The target is peroxiredoxin: MDDTVPAVGTDAPAFTAPVADDDGITPRPLDAYLDETPTVLAFFPAAFSGTCTTEFCTFRDSLGPLATEEATVLGISTDLPWALAEFRAAESLPFPLVADNDGSVCRAYGVRTKYEQLGIDGVARRSVFVVDANGTVTYRWLADDPGTEPDYGAVSAAVEAAGED

The starting binder is a nanobody, numbered sequentially along its chain: QVQLQESGGGLVQPGGSLRLSCAASGSDFKIHSMGWYRQVPGKERELVATINSKGRIHFADSARGRFTISRGNAKNTVYLQMNNLKPEDTAVYYCWSILRPDRLTSTWGQGTQVTVSS

Predicted structure:
Amino acid sequence: MDDTVPAVGTDAPAFTAPVADDDGITPRPLDAYLDETPTVLAFFPAAFSGTCTTEFCTFRDSLGPLATEEATVLGISTDLPWALAEFRAAESLPFPLVADNDGSVCRAYGVRTKYEQLGIDGVARRSVFVVDANGTVTYRWLADDPGTEPDYGAVSAAVEAAGED
Amino acid sequence: QVQLQESGGGLVQPGGSLRLSCAASGSDFKIHSMGWYRQVPGKERELVATINSKGRIHFADSARGRFTISRGNAKNTVYLQMNNLKPEDTAVYYCWSILRPDRLTSTWGQGTQVTVSS
């Protein structure tokens, strides 16, 4: 049950979790971010765990352009909110980060997984969901392997399609 | 710059009602979501209720069933109707909002005191 990924056409699971943004760390419900424009939920395994340098950061450079007046982006991991706040500042991420430190959001989206070679249990499987203005999942992508990235052109197209409703 | 101004707080007996209002003002802003948090001195601010630009509402468990939230016609005003108030509802109530386009900026009001005691 907890491993069920929401199907396209179904309601995005609701949640309230600490969110790190420019004003600090505050618990916020998903409903506060849903509006007339689409919302991208981008799950990632852990802050600081990938290759990010001052000049190159896949997370910032691929997801940042989606955070426009026409779409909201939320990055989600199981890190504590203070770590996410530091990650956001260090990488100049232009979107909020959601701290799913008890794993309940990852469980609701069926994306809770492990890094067994490091002894880590309960991280987010890299994945992307697009949620339209009605709170309906209209696109999903889940990584088959830990190093896989989505087709960001397809994600961008899904965001545009969800906004045309 | 966006400024939020709360009103409607005060002293009320247990079981009573209060209506809080919050108005946003300023230039070159668009409100994404508005809502209410509350804070007892020495504790963290606690979510009470939110309402987004489409009227989607969320209540914290402590508020569900007793409080209602709505937005004014221009969507720059939010109201919190609090019924059946209890002593544990005593707090400073803060209006908040998330602004477009980046959803990174949030704004807080100055707070209005609600005191529930006999």
């Amino acid at each position: 049950m907890d491993d069920t990924v929401p199907a396209v056409g179904t309601d995005a699971p609701a949640f309230t979790a600490p969110v790190a943004d420019d004003d600090g760390i505050t618990p916020r419900p998903l409903d506060a971010y849903l509006d007339e424009t689409p919302t991208v939920l981008a799950f990632f395994p852990a802050a600081f765990s990938g290759t990010c340098t001052t000049e190159f950061c896949t997370f910032r450079d691929s997801l940042g352009p989606l955070a426009t007046e026409e779409a909201t982006v939320l990055g989600i991991s199981t890190d504590l909110p203070w770590a996410l706040a530091e990650f956001r500042a260090a990488e100049s991420l232009p979107f909020p980060l959601v701290a799913d430190n008890d794993g309940s959001v990852c469980r609701a989206y069926g994306v809770r997984t492990k890094y067994e070679q490091l002894g880590i249990d309960g991280v987010a499987r890299r994945s992307v969901f697009v949620v339209d203005a009605n709170g309906t999942v209209t696109y999903r992508w889940l990584a088959d392997d830990p190093g896989t990235e989505p087709d960001y052109g397809a994600v961008s197209a899904a965001v545009e399609a969800a906004g045309e409703d | 710059q966006v400024q939020l101004q709360e009103s409607g707080g005060g002293l009320v007996q247990p079981g009573g009602s209060l209506r809080l209002s919050c108005a946003a003002s300023g230039s070159d802003f668009k409100i994404h979501s508005m809502g209410w948090y509350r804070q007892v001195p020495g504790k963290e601010r606690e979510l009470v209720a939110t309402i987004n630009s489409k009227g989607r509402i969320h209540f914290a468990d402590s508020a569900r069933g007793r409080f209602t939230i709505s937005r004014g016609n221009a969507k720059n005003t939010v109201y919190l109707q609090m019924n059946n108030l209890k002593p544990e509802d005593t707090a400073v109530y803060y209006c908040w909002s998330i602004l477009r386009p980046d959803r990174l900026t949030s704004t807080w009001g100055q707070g209005t005191q609600v005191t529930v005691s006999s």

All structures and binding outcomes described here are computed rather than measured.

The first variant carries S33L. In the starting design, which serves as the reference, CDR1 residue Ser33 rests against target Ala32 and hydrogen-bonds to its backbone. The mutation greatly weakens predicted binding. No reliable bound arrangement emerges, suggesting that leucine is too large to fit against this helix.

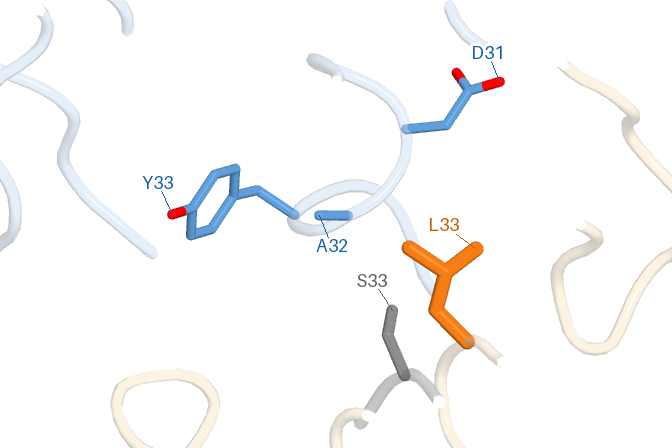
S33L beside target Asp31, Ala32 and Tyr33, with the old side chain gray, the new one orange and target residues blue. In every panel, a dashed line is a polar contact in that particular model; some don't hold up in repeat predictions, and the text doesn't count them.

S106D alters a CDR3 serine that hydrogen-bonds to target Asp23 and Arg28. Predicted binding worsens. The aspartate forms a salt bridge with Arg28, but repulsion from nearby target Asp21 and Asp23 probably outweighs it.

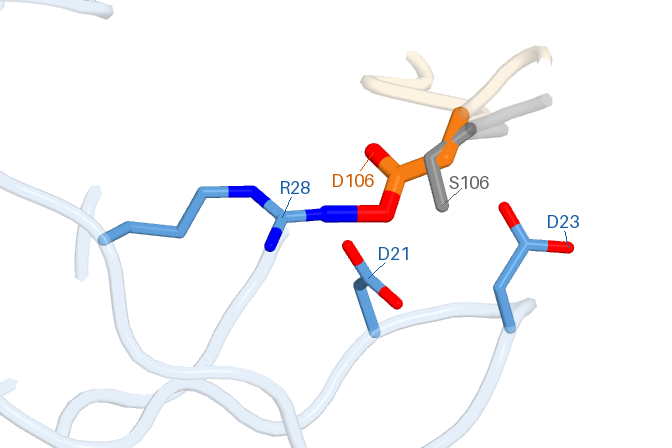
S106D with target Asp21, Asp23 and Arg28.

S33D and H58N replace the serine on target Ala32 and a CDR2 histidine touching target Thr16, Pro29 and Asp31. Modelled binding falls far below the reference. The binder cannot be placed with confidence, and neither mutation can be blamed individually.

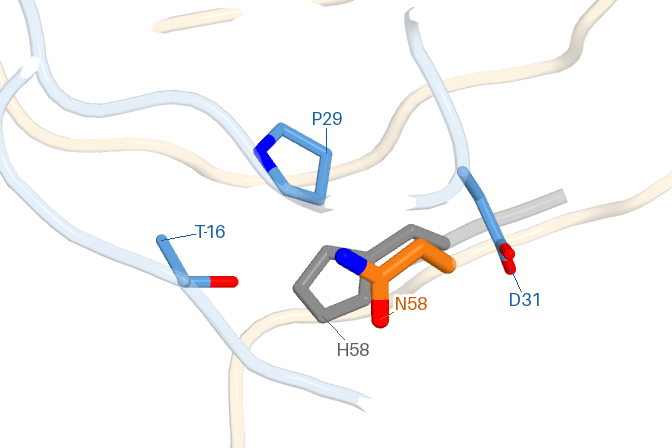
H58N with target Thr16, Pro29 and Asp31.

S53T adds a methyl group to a CDR2 serine that hydrogen-bonds to target Glu36. The mutation improves predicted binding, and this variant becomes the reference. Threonine keeps that bond while also packing against and hydrogen-bonding to target Asp35, which may secure the hold on this acidic loop.

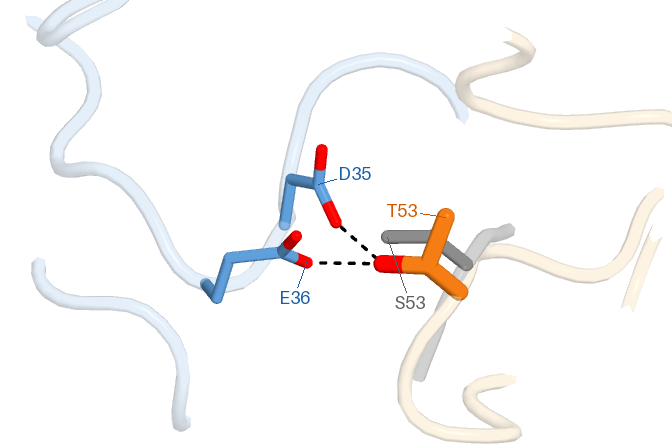
S53T with target Asp35 and Glu36.

H32K and S33A change neighbours in CDR1. His32 touches target Ala32, Tyr33 and Asp35, while Ser33 bonds to the Ala32 backbone. Computed binding improves, and both mutations join the reference. Lys32 forms a salt bridge with target Asp35 and hydrogen-bonds to target Thr72 and the Tyr33 backbone. Ala33 gives up the serine's hydrogen bond but keeps its packing. The new charge pair is a plausible cause, although neither mutation is tested alone.

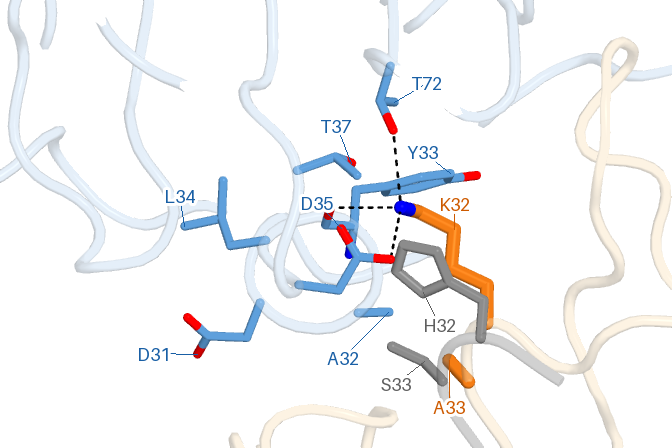
H32K and S33A with target residues Asp31 through Asp35, Thr37 and Thr72.

R100V and L104Y both lie in CDR3. Arg100 pairs with target Asp35 and contacts Thr37, Thr68 and Glu69, while Leu104 lies against target Tyr33 and Pro96. Relative to the reference, predicted binding drops steeply. Valine finds no lasting contact, and tyrosine sits on target Thr72 and Pro96. Losing the arginine's polar network probably contributes.

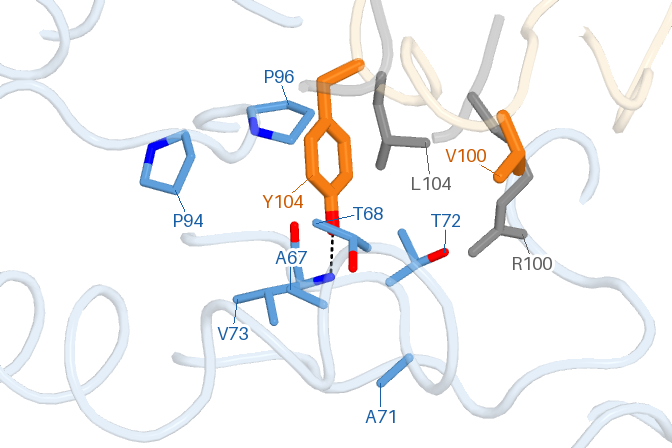
R100V and L104Y near target Thr68, Thr72, Pro94 and Pro96.

R56H is combined with T105H. In CDR2, Arg56 lies along target Asp31 and Leu34 and bonds to the backbones of Leu34 and Ala133. In CDR3, Thr105 touches target Asp22. The pair greatly weakens modelled binding. His56 meets only target Asn134 and His105 merely grazes Asp22, suggesting that the rings cannot reproduce the original fit.

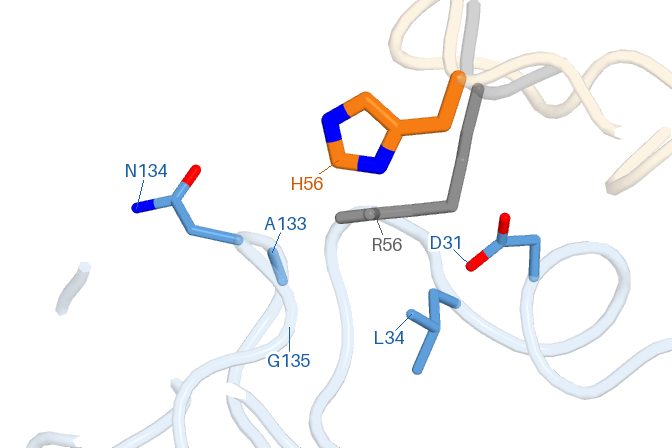
R56H with target Asp31, Leu34, Ala133 and Asn134.

K54R and I98L exchange a CDR2 lysine resting on target Asp35 and Ala133 and a CDR3 isoleucine resting on target Tyr33. Predicted binding roughly holds, and the reference is retained. Arg54 adds contacts with target Glu36 and Asn134, and Leu98 still meets Tyr33. Binder Lys32 loses its hold on Tyr33, however, so gains and losses may cancel.

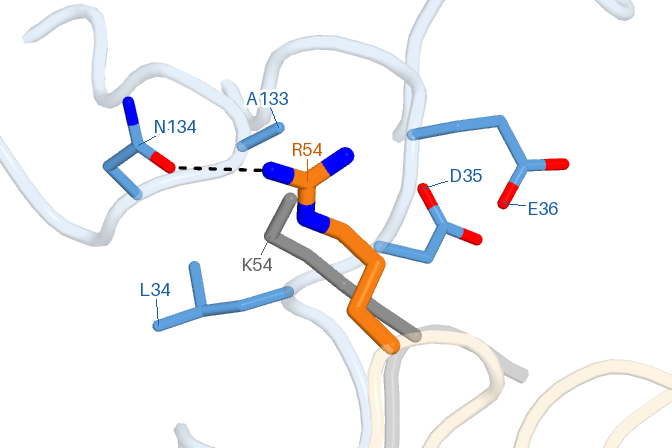
K54R with target Asp35, Glu36, Ala133 and Asn134.

K30R and T50N affect a CDR1 lysine paired with target Glu69 and a CDR2 threonine packed against target Pro29. In the model, binding moves sharply downward. Arg30 has no stable partner, and Asn50 only brushes target Pro29, Asp31 and Ala32. A polar amide may cover the proline ring less well than threonine does.

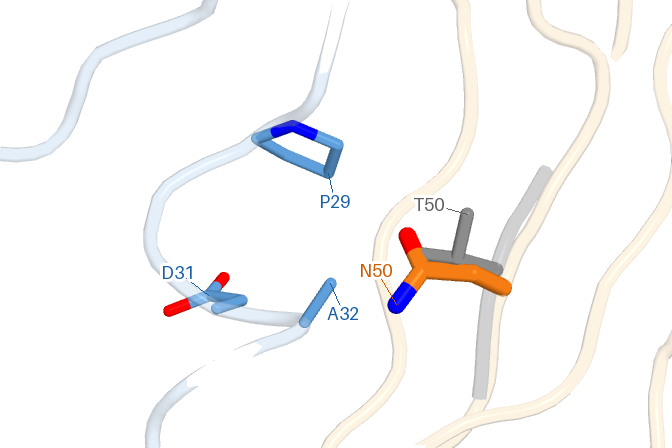
T50N with target Pro29, Asp31 and Ala32.

N52D places a charge on a CDR2 residue that hydrogen-bonds to the backbones of target Asp31 and Leu34 and touches Ala32 and Asp35. The mutation severely weakens predicted binding. No dependable complex is obtained. The likely reason is that a carboxylate cannot donate hydrogen bonds as the amide does, and is repelled by the surrounding acids.

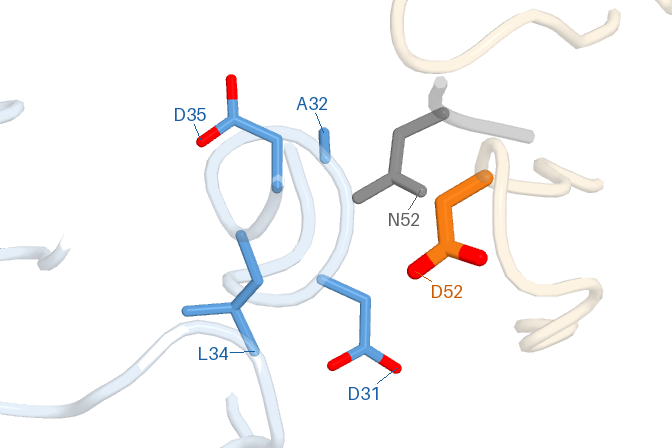
N52D with target Asp31, Ala32, Leu34 and Asp35.

T53S restores the original serine, and I57E accompanies it in CDR2. Thr53 at this stage bonds only to target Glu36, while Ile57 scarcely reaches target Asp31. Computed binding improves, making this variant the reference. Ser53 keeps the bond and Glu57 remains peripheral, so the contacts do not explain the gain. The earlier advantage of threonine points toward I57E, though that comparison has a different background.

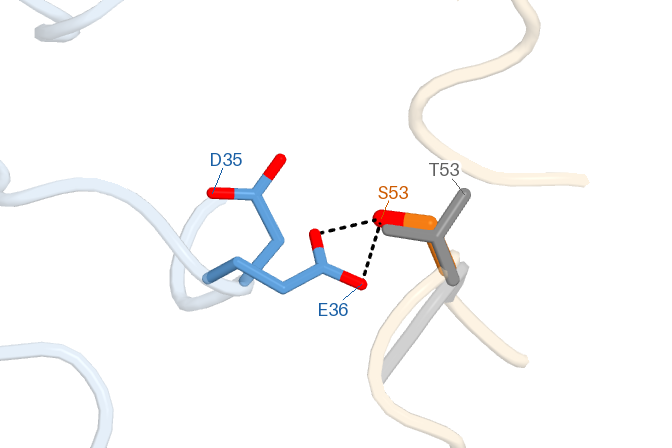
T53S with target Asp35 and Glu36.

K32F substitutes an aromatic ring for the lysine that engages target Tyr33, Asp35 and Thr72. Modelled binding falls far below the reference. Phenylalanine still packs against Tyr33 and Asp35 but makes no salt bridge or hydrogen bond, implying that packing alone is insufficient here.

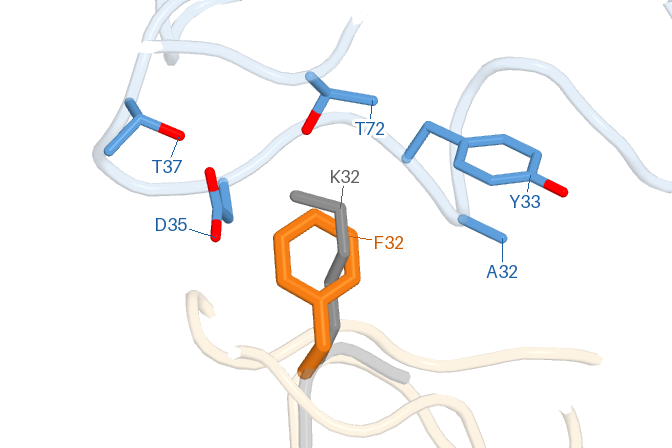
K32F with target Tyr33, Asp35 and Thr72.

K54R is next paired with L104I. Lys54 touches target Asp35 and Ala133, and Leu104 now spans target Tyr33, Thr72 and Pro96. These mutations greatly weaken predicted binding. Arg54 gains a bond to target Asn134, but Ile104 keeps only Pro96, and binder Lys32 loses contacts with Tyr33 and Thr72. Since K54R is tolerated alongside I98L, suspicion falls on L104I.

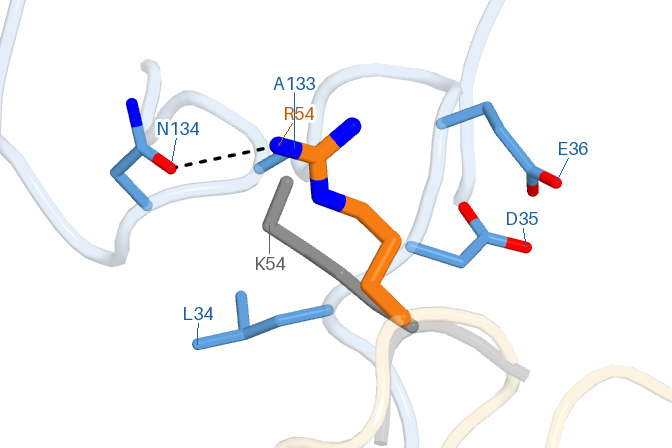
K54R beside target Leu34, Asp35, Ala133 and Asn134.

K30R alone changes a lysine that has no persistent target contact in the current reference. Computed binding is about the same, and the mutation is not kept. Arginine only skims target Glu69. This tolerance suggests that T50N causes the loss in the earlier pair.

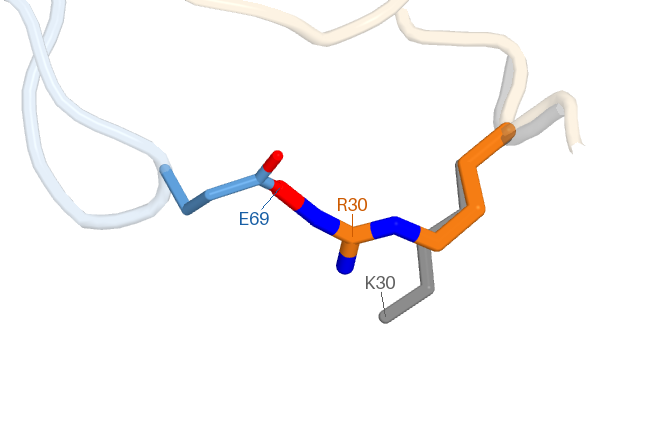
K30R with target Glu69.

D102R and L104I alter a CDR3 aspartate without a steady target partner and the leucine on target Tyr33, Thr72 and Pro96. Predicted binding moves steeply downward. Arg102 hardly reaches target Thr68, and Ile104 this time keeps all three contacts, leaving the cause unclear. Both L104I variants loosen binder Lys32 from Tyr33 and Thr72, so an indirect effect is possible.

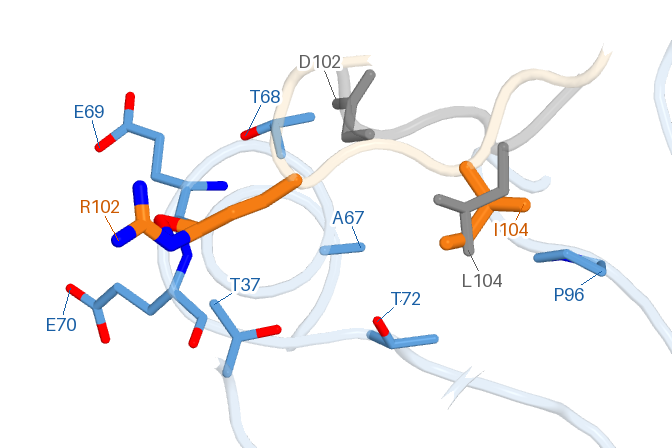
D102R and L104I near target Thr68, Glu69, Thr72 and Pro96.

R56Y and T105N replace the arginine bonded to the backbones of target Leu34 and Ala133 and the threonine now hydrogen-bonded to target Asp22. Together they strongly weaken modelled binding. Tyr56 touches only target Asn134, and Asn105 nearly loses Asp22. As with histidine, a ring at position 56 seems unable to supply arginine's backbone bonds, although position 105 may share the responsibility.

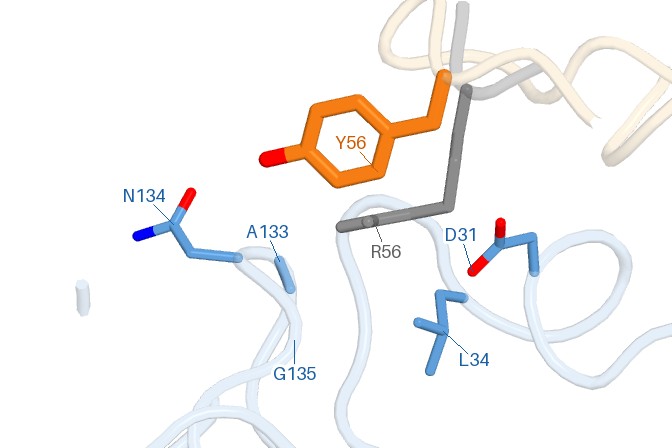
R56Y with target Asp31, Leu34, Ala133 and Asn134.

E57P and P101L change the glutamate at the fringe of target Asp31 and a CDR3 proline resting on target Glu69. Predicted binding becomes much worse. Pro57 stays marginal, and Leu101 makes no sustained contact. Because proline restricts the backbone, adding one and removing another may reshape both loops.

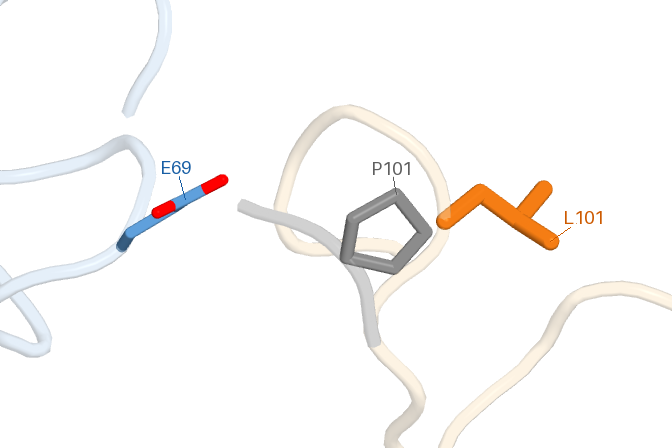
P101L with target Glu69.

The best design is the reference established by T53S and I57E. It differs from the start by H32K, S33A and I57E, and is predicted to bind far better, with a confidently modelled interface.

Its sequence is: QVQLQESGGGLVQPGGSLRLSCAASGSDFKIKAMGWYRQVPGKERELVATINSKGREHFADSARGRFTISRGNAKNTVYLQMNNLKPEDTAVYYCWSILRPDRLTSTWGQGTQVTVSS

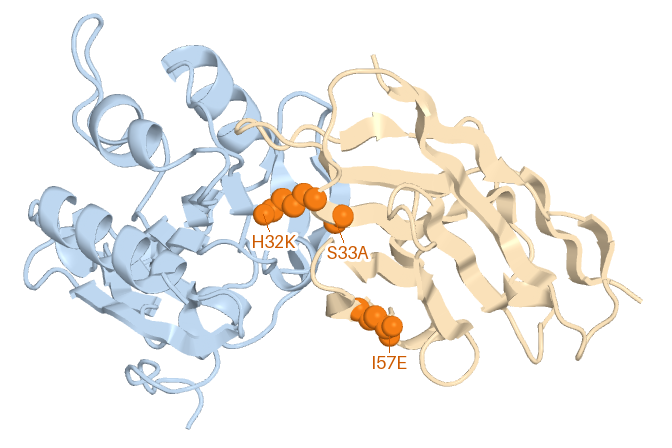
The final complex, with the target pale blue, the binder pale orange and the side chains that differ from the start as orange spheres.

The predictions favor a binder that brings positive charge and hydrogen-bond donors to the target's acidic stretch from Asp31 to Glu36. On the binder, this means lysine at 32 and arginine at 100 to pair with target Asp35, asparagine at 52 and arginine at 56 to hold the target backbone, and a small hydroxyl side chain at 53 for target Glu36. Position 33 is best kept small and neutral. Around this core, the favored design packs Thr50 on target Pro29, Pro101 on target Glu69, Thr105 on target Asp22, and Leu104 across target Tyr33, Thr72 and Pro96.

The predictions disfavor bulk at binder position 33, phenylalanine at 32, and aspartate at 52 or 106, where it faces target acids, although glutamate is accommodated at peripheral position 57. Rings at 56, valine at 100 and substitutes for Leu104 also appear worth avoiding, but the evidence for these comes only from paired mutations.